# Designing a minibinder for a colicin-like immunity protein

The surface this binder covers is mostly helical, with a hydrophobic middle and acidic side chains toward its edges. It belongs to a self-protective colicin-like immunity protein from Pasteurellaceae, and the 63-residue binder meets it with helices 1 and 3.

Target: MAKSLMLQYALDFHKGHVPVTQFADLFFDLFYDNKQSSNEEEAAAEATIFLCVDAYSPDVPKDQMEIAELCRMSEMKLRKEVEDALKRANVL

Starting binder: SPSLASIRSLARILVLNADASDEAIERGLSILRSMVERIKEDKEKAEKVLSFVERALRVKRAA

This is the structural model for those sequences.
Amino acid sequence: MAKSLMLQYALDFHKGHVPVTQFADLFFDLFYDNKQSSNEEEAAAEATIFLCVDAYSPDVPKDQMEIAELCRMSEMKLRKEVEDALKRANVL
Amino acid sequence: SPSLASIRSLARILVLNADASDEAIERGLSILRSMVERIKEDKEKAEKVLSFVERALRVKRAA
């Protein structure tokens, strides 16, 4: 069992149980509301996934949205990054 | 003045390019730490992002 609530939710997303937009919205809340895992590899995965979610659905002012959209991460890339992070953390 | 968005953007660049040279990583971290120190709003969130990034880089670069 993954010890991190964030990583368990990311695993559910990886398995296709959670739509990407719901995953992105809720993952921000999980990141800010929860302590980072005491396991270093899990902590690294939590941070990596958070930053990839941010790249998929950036929270930027409107005057920066044009540039943010040009650099936006696709759902396909997000899923690849989440899978890789979970593997590094031995959740997959 | 730094924003939480710009902090997250630099953090992303660093973590997704963790295989960059020691010099590049240290320079990026120095900039990120400075932004977190100077931010006027969302300081607690910015500090959390920095803490997560530092741990992520430590793990990724130790391999």
């Amino acid at each position: 069992m993954a010890k991190s609530l964030m990583l368990q939710y990311a695993l559910d997303f990886h398995k296709g149980h959670v739509p990407v937009t719901q995953f992105a919205d809720l993952f921000f809340d999980l990141f800010y509301d929860n302590k980072q895992s005491s396991n270093e590899e899990e902590a690294a995965a939590e941070a990596t996934i958070f930053l990839c979610v941010d790249a998929y659905s950036p929270d930027v002012p409107k005057d920066q949205m044009e540039i943010a959209e040009l650099c936006r991460m696709s759902e396909m890339k997000l899923r690849k990054e989440v899978e890789d992070a979970l593997k590094r953390a031995n959740v997959l | 003045s730094p924003s939480l968005a710009s902090i997250r953007s630099l953090a992303r660049i660093l973590v997704l390019n963790a295989d960059a040279s020691d010099e590049a990583i240290e320079r990026g971290l120095s900039i990120l730490r400075s932004m977190v120190e100077r931010i006027k709003e969302d300081k607690e969130k910015a500090e959390k992002v920095l803490s997560f990034v530092e741990r992520a880089l430590r793990v990724k670069r130790a391999a």

All structures and outcomes here are computed, so treat them as informed guesses that nobody has measured. Each round is compared with the reference, the best design so far. Mutated residues always belong to the binder.

## The faces of helices 1 and 3

Round 1, A5M + R8Y, comes out behind in the prediction. Ala5 originally rests on the target's Val60, while Arg8 packs on Phe50, salt-bridges Asp54 and hydrogen-bonds to the Asp59 backbone. The variant has no reliable placement. Tyrosine cannot replace that charge, though the larger Met5 could also be responsible.

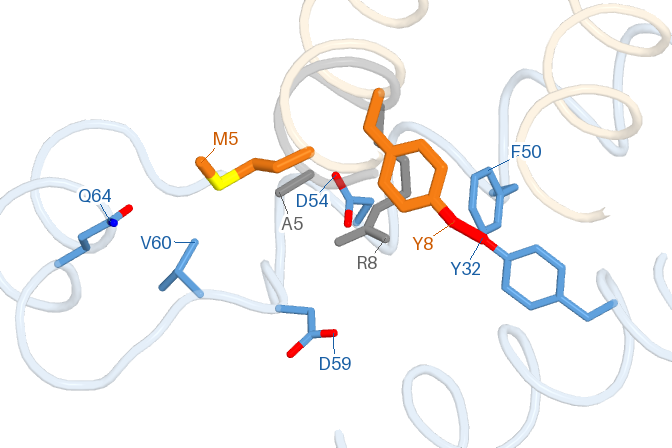
R8Y and A5M near target Phe50, Asp54 and Val60, with old side chains gray, new ones orange and target residues blue. Dashes in these pictures mark polar contacts in a single prediction; some don't hold up in repeat predictions, and the text doesn't count them.

In round 2, V49I + R58N ranks about level, so the reference stays. Ile49 settles against the target's Phe31 and Phe50, which valine only grazes, while Asn58 gives up arginine's faint contact with Glu40. Small effects could be cancelling, or neither may matter here.

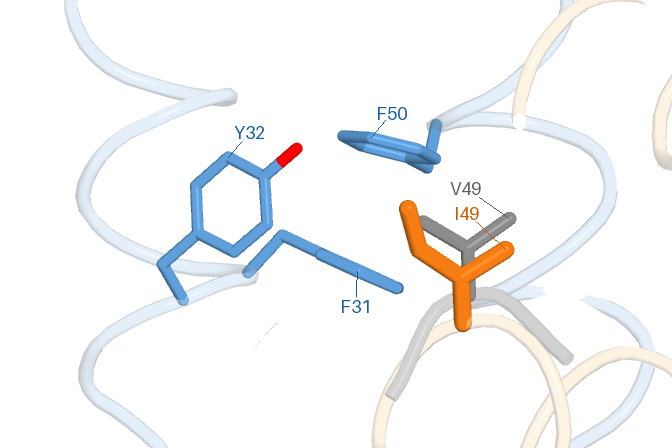
V49I beside target Phe31, Tyr32 and Phe50.

Round 3 tries A5E + A11M, a predicted loss. The two alanines sit against the target's Val60 and Leu51, and their replacements leave the binding mode uncertain. Crowding is plausible, as is repulsion between Glu5 and the target's nearby Asp59.

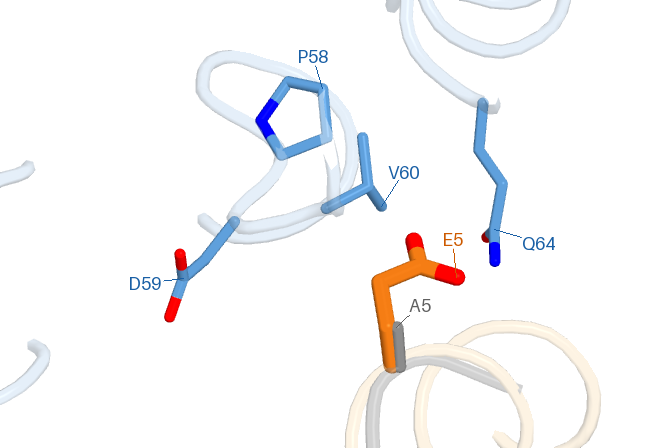
A5E laid onto the earlier design's pose, near target Pro58, Asp59, Val60 and Gln64.

F52L + V53A, in round 4, ranks lower. Phe52 spans the target's Met6, Phe31, Gln36, Glu46 and Ala47, whereas Val53 just brushes Leu51. No convincing complex emerges. Shrinking the well-surrounded ring is the obvious suspect, but the pair cannot prove it.

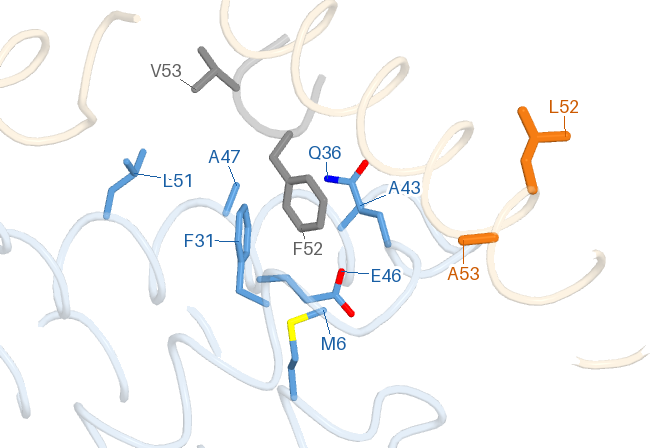
F52L and V53A laid onto the earlier design's pose, near target Met6, Phe31, Gln36, Ala47 and Leu51.

Round 5's R8G + I31K is predicted to diminish binding, and the model cannot place the variant with confidence. Glycine removes the side chain that pairs with target Asp54 and tends to weaken helices. Ile31, on helix 2, has no lasting target contact, but a lysine there might disturb the binder's fold.

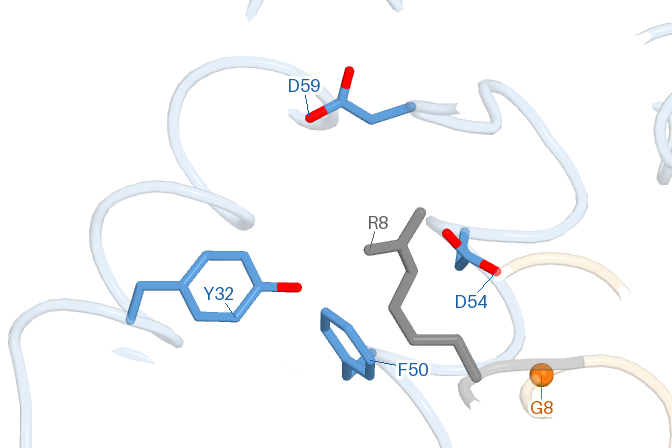
R8G near target Tyr32, Phe50, Asp54 and Asp59.

R58M leaves the prediction essentially unchanged in round 6 and is not kept. Methionine skims the target's Glu40 just as arginine does, suggesting that this charge contributes little.

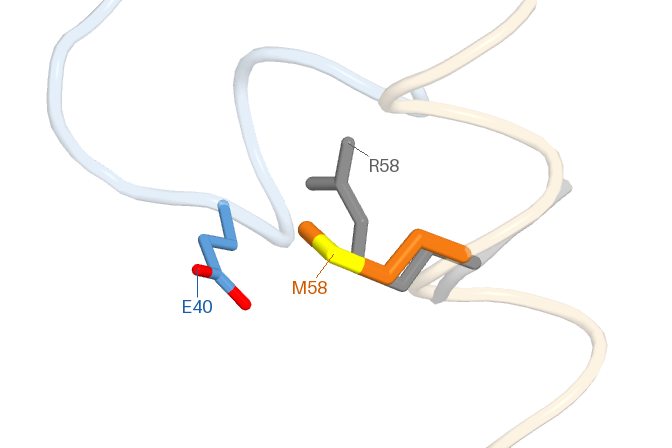
R58M beside target Glu40.

## Around the target's Leu51, Asp54 and Tyr32

Round 7, R12L + V15S, gives a predicted loss. In the reference, Arg12 lies across the target's Leu51 and Ala55 and pairs with Asp54, while Val15 covers Thr48 and Leu51. The mutations remove a charge and a hydrophobic surface together, and either could explain why no clear pose remains.

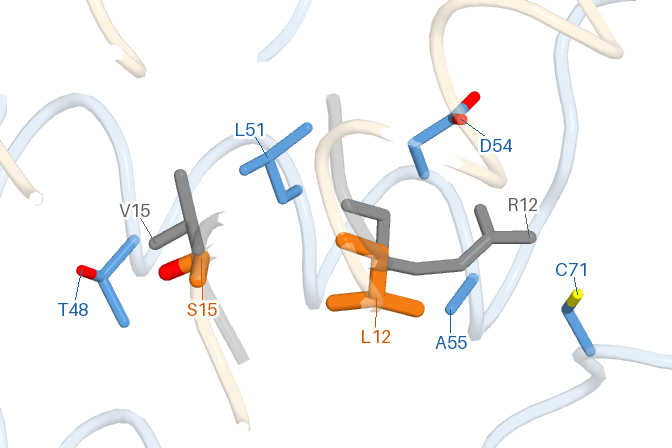
R12L and V15S near target Thr48, Leu51, Asp54 and Ala55.

With R12M + V59A, round 8 falls behind in the prediction. Methionine has much of arginine's reach but cannot form a salt bridge, and alanine offers less than Val59 to the target's Glu40, Glu41 and Ala44. The docking is unresolved, and the blame cannot be divided.

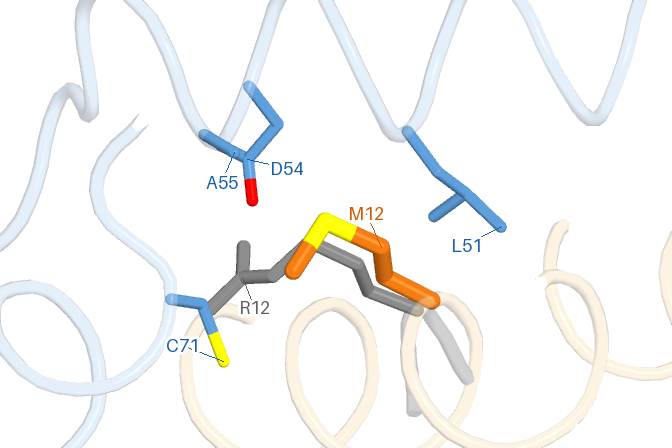
R12M near target Leu51, Asp54, Ala55 and Cys71.

K45Y ranks lower in round 9. Lys45 packs against the target's Tyr32, whereas the tyrosine variant yields no dependable arrangement. A flexible, positive side chain may suit the edge of this acidic target better than a rigid ring.

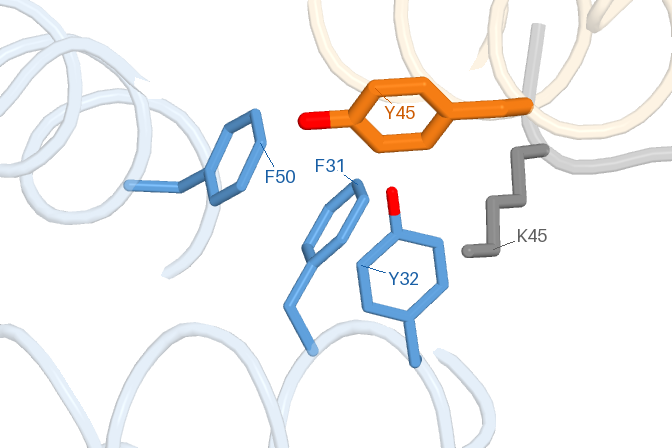
K45Y near target Phe31, Tyr32 and Phe50.

Round 10 makes the single mutation R8K, a large predicted gain that becomes the reference. Lysine retains the packing on target Phe50 and the Asp54 salt bridge, though not the bond to the Asp59 backbone in this model. Elsewhere, the binder's Lys60 gains a hydrogen bond to Thr48. The slimmer cation may let the helices seat better, but these contacts hardly explain so big an effect.

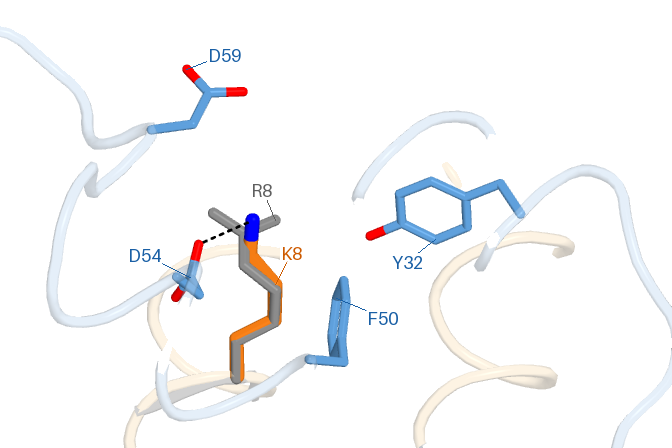
R8K near target Tyr32, Phe50, Asp54 and Asp59.

K8H, in round 11, comes out behind the new reference in the prediction. Histidine still packs on the target's Phe50 and Asp54 and hydrogen-bonds to Tyr32 and Asp54, but the salt bridge is gone. Since histidine is mostly neutral, the charge seems worth more than those hydrogen bonds.

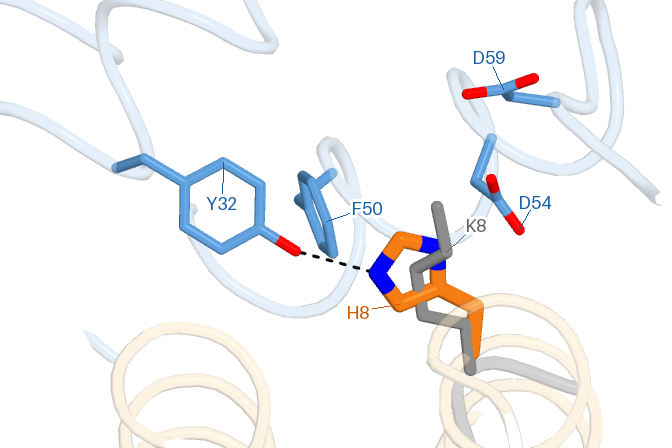
K8H near target Tyr32, Phe50, Asp54 and Asp59.

## The rim and the target's Phe31 patch

Round 12, S9L + R58K, is predicted to boost binding, and both mutations carry forward. Neither position holds a consistent target contact before or after, although Arg12 gains a hydrogen bond to the target's Cys71 backbone. Leucine favors helices more than serine does, so the benefit may be indirect.

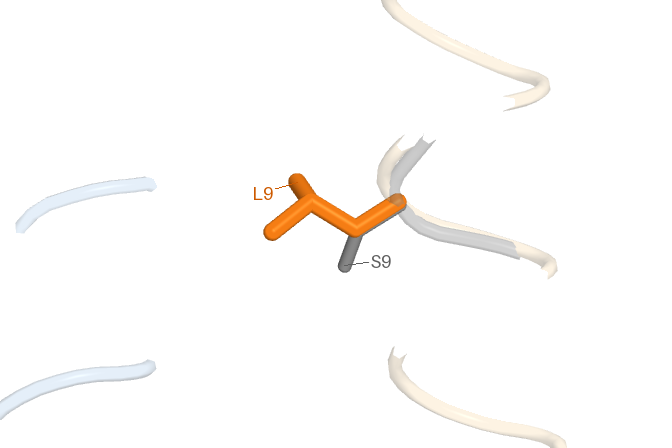
S9L, with no target residue close enough to draw.

In round 13, S34E + V49I ranks higher and takes over as the reference. Position 34, on helix 2, stays off the interface, and Ile49 touches the target's Phe31 and Phe50, as valine already does by this stage. Ala5 picks up target Ile67, and Lys8 shifts from Phe50 to Val60. V49I brought no clear gain in round 2, but with a different partner and background, so neither mutation can claim the credit.

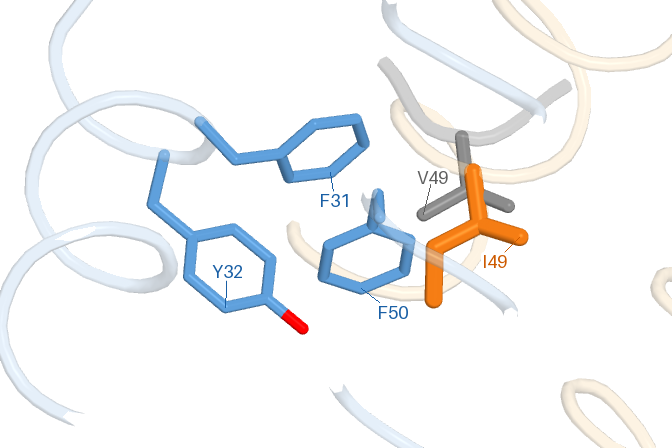
V49I against target Phe31, Tyr32 and Phe50.

K40P + F52M roughly ties in the prediction in round 14 and is set aside. Position 40 lies in a loop away from the target. Met52 keeps the target's Phe31, Gln36 and Ala47, trading Met6 and Glu46 for Phe50 and Leu51. Arg12 regains an Asp54 salt bridge that had lapsed, while the binder's N-terminal end loses contacts with Gln64 and Val60. Apparently this pocket can take a long hydrophobe without a ring.

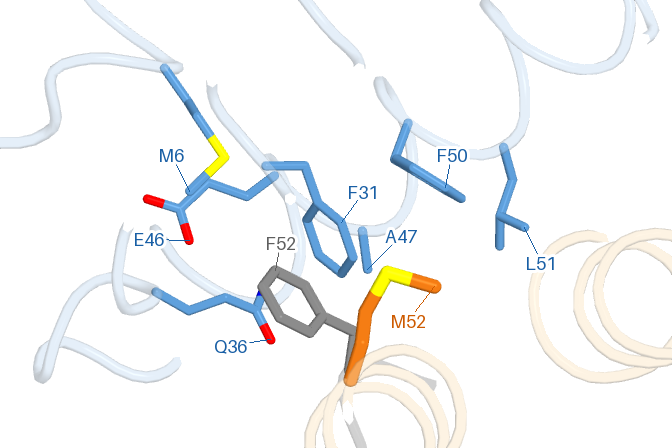
F52M among target Met6, Phe31, Gln36, Ala47, Phe50 and Leu51.

## The ends of helix 3 and the middle of helix 1

Round 15, K45V + V59H, brings a large predicted loss. Val45 still meets the target's Tyr32 and His59 still meets Glu40, Glu41 and Ala44, while the binder's Lys48 stops packing on Tyr32. That small contact change explains little. The lost charge at 45 or a poor fit at 59 may be the cause.

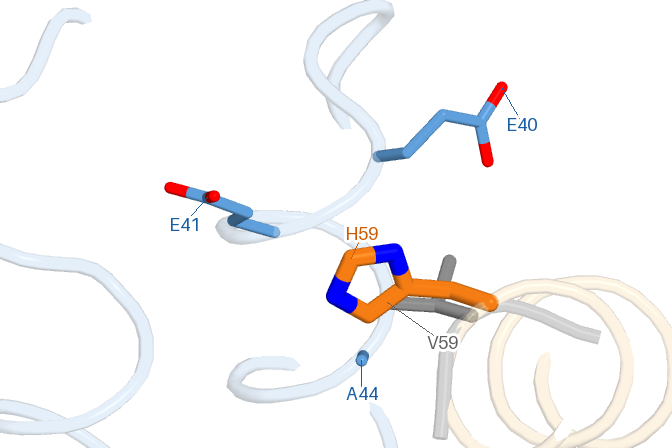
V59H beside target Glu40, Glu41 and Ala44.

K60L ranks about the same in round 16, leaving the reference in place. Lys60 hydrogen-bonds to the target's Thr48 but sits near the like-charged Arg88. Leucine has only glancing contacts, so losing the bond and relieving the repulsion may offset each other.

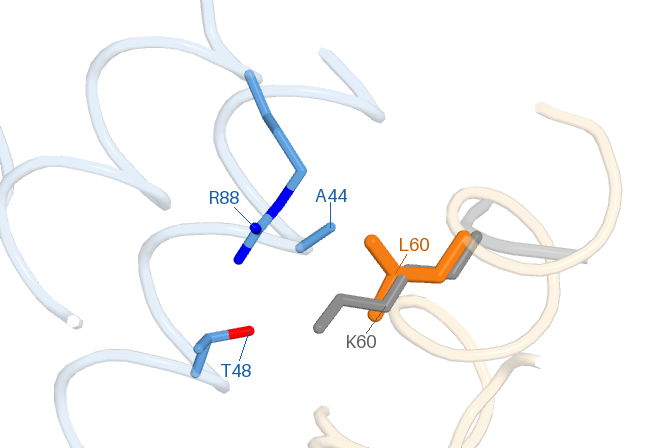
K60L near target Ala44, Thr48 and Arg88.

A11Y, in round 17, ranks far lower. Ala11 fits against the target's Leu51, and with tyrosine the model finds no trustworthy complex. There is probably no room for a large side chain, which also fits the A11M pair in round 3.

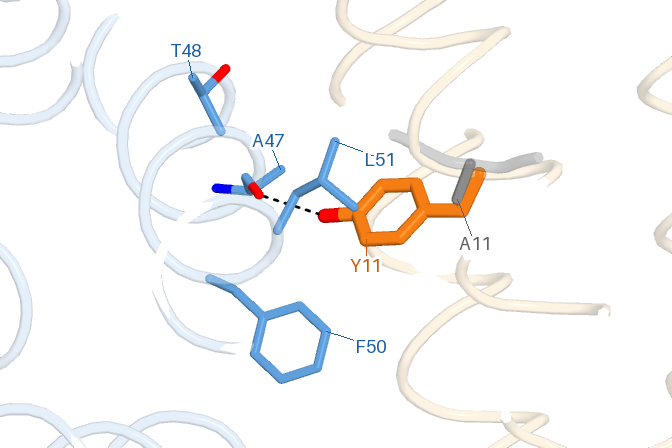
A11Y near target Ala47, Thr48, Phe50 and Leu51.

## What the target wants

The best design comes from round 13 and carries R8K + S9L + S34E + V49I + R58K. It ranks far above the start, with a confidently predicted interface.

Final binder: SPSLASIKLLARILVLNADASDEAIERGLSILREMVERIKEDKEKAEKILSFVERALKVKRAA

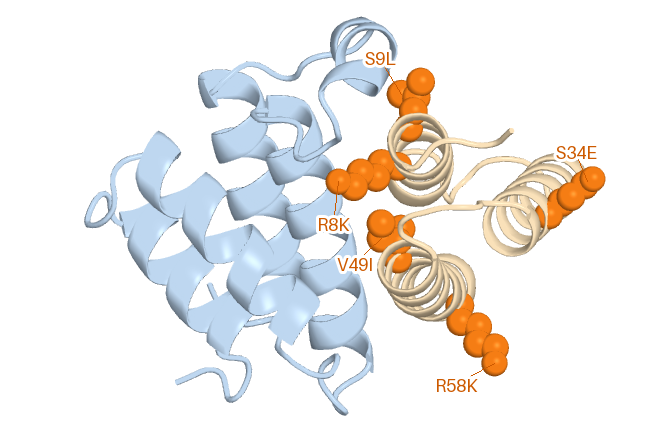
The final complex, with the target pale blue, the binder pale orange and side chains that differ from the start as orange spheres.

On helix 1, the predictions favor a positive charge facing the target's Asp54, with lysine clearly preferred at position 8. They favor a small residue at 11, against Leu51. Ala5, Arg12 and Val15 also look worth keeping, although they were only changed in pairs. In the final model, Leu9 and Arg12 both reach the target's Cys71.

On helix 3, they favor hydrophobes against the target's Phe31: isoleucine at 49, and phenylalanine or perhaps methionine at 52. Lys45 beside target Tyr32 and a compact Val59 over Ala44 fare better than the alternatives tried. Lys48 and Arg55 hydrogen-bond to the target around its Asn34–Ser37 loop, but neither was varied. Positions 58 and 60 appear tolerant.

The changes to avoid, going by these predictions, are neutralizing position 8, adding bulk at 11 and replacing Lys45 with tyrosine.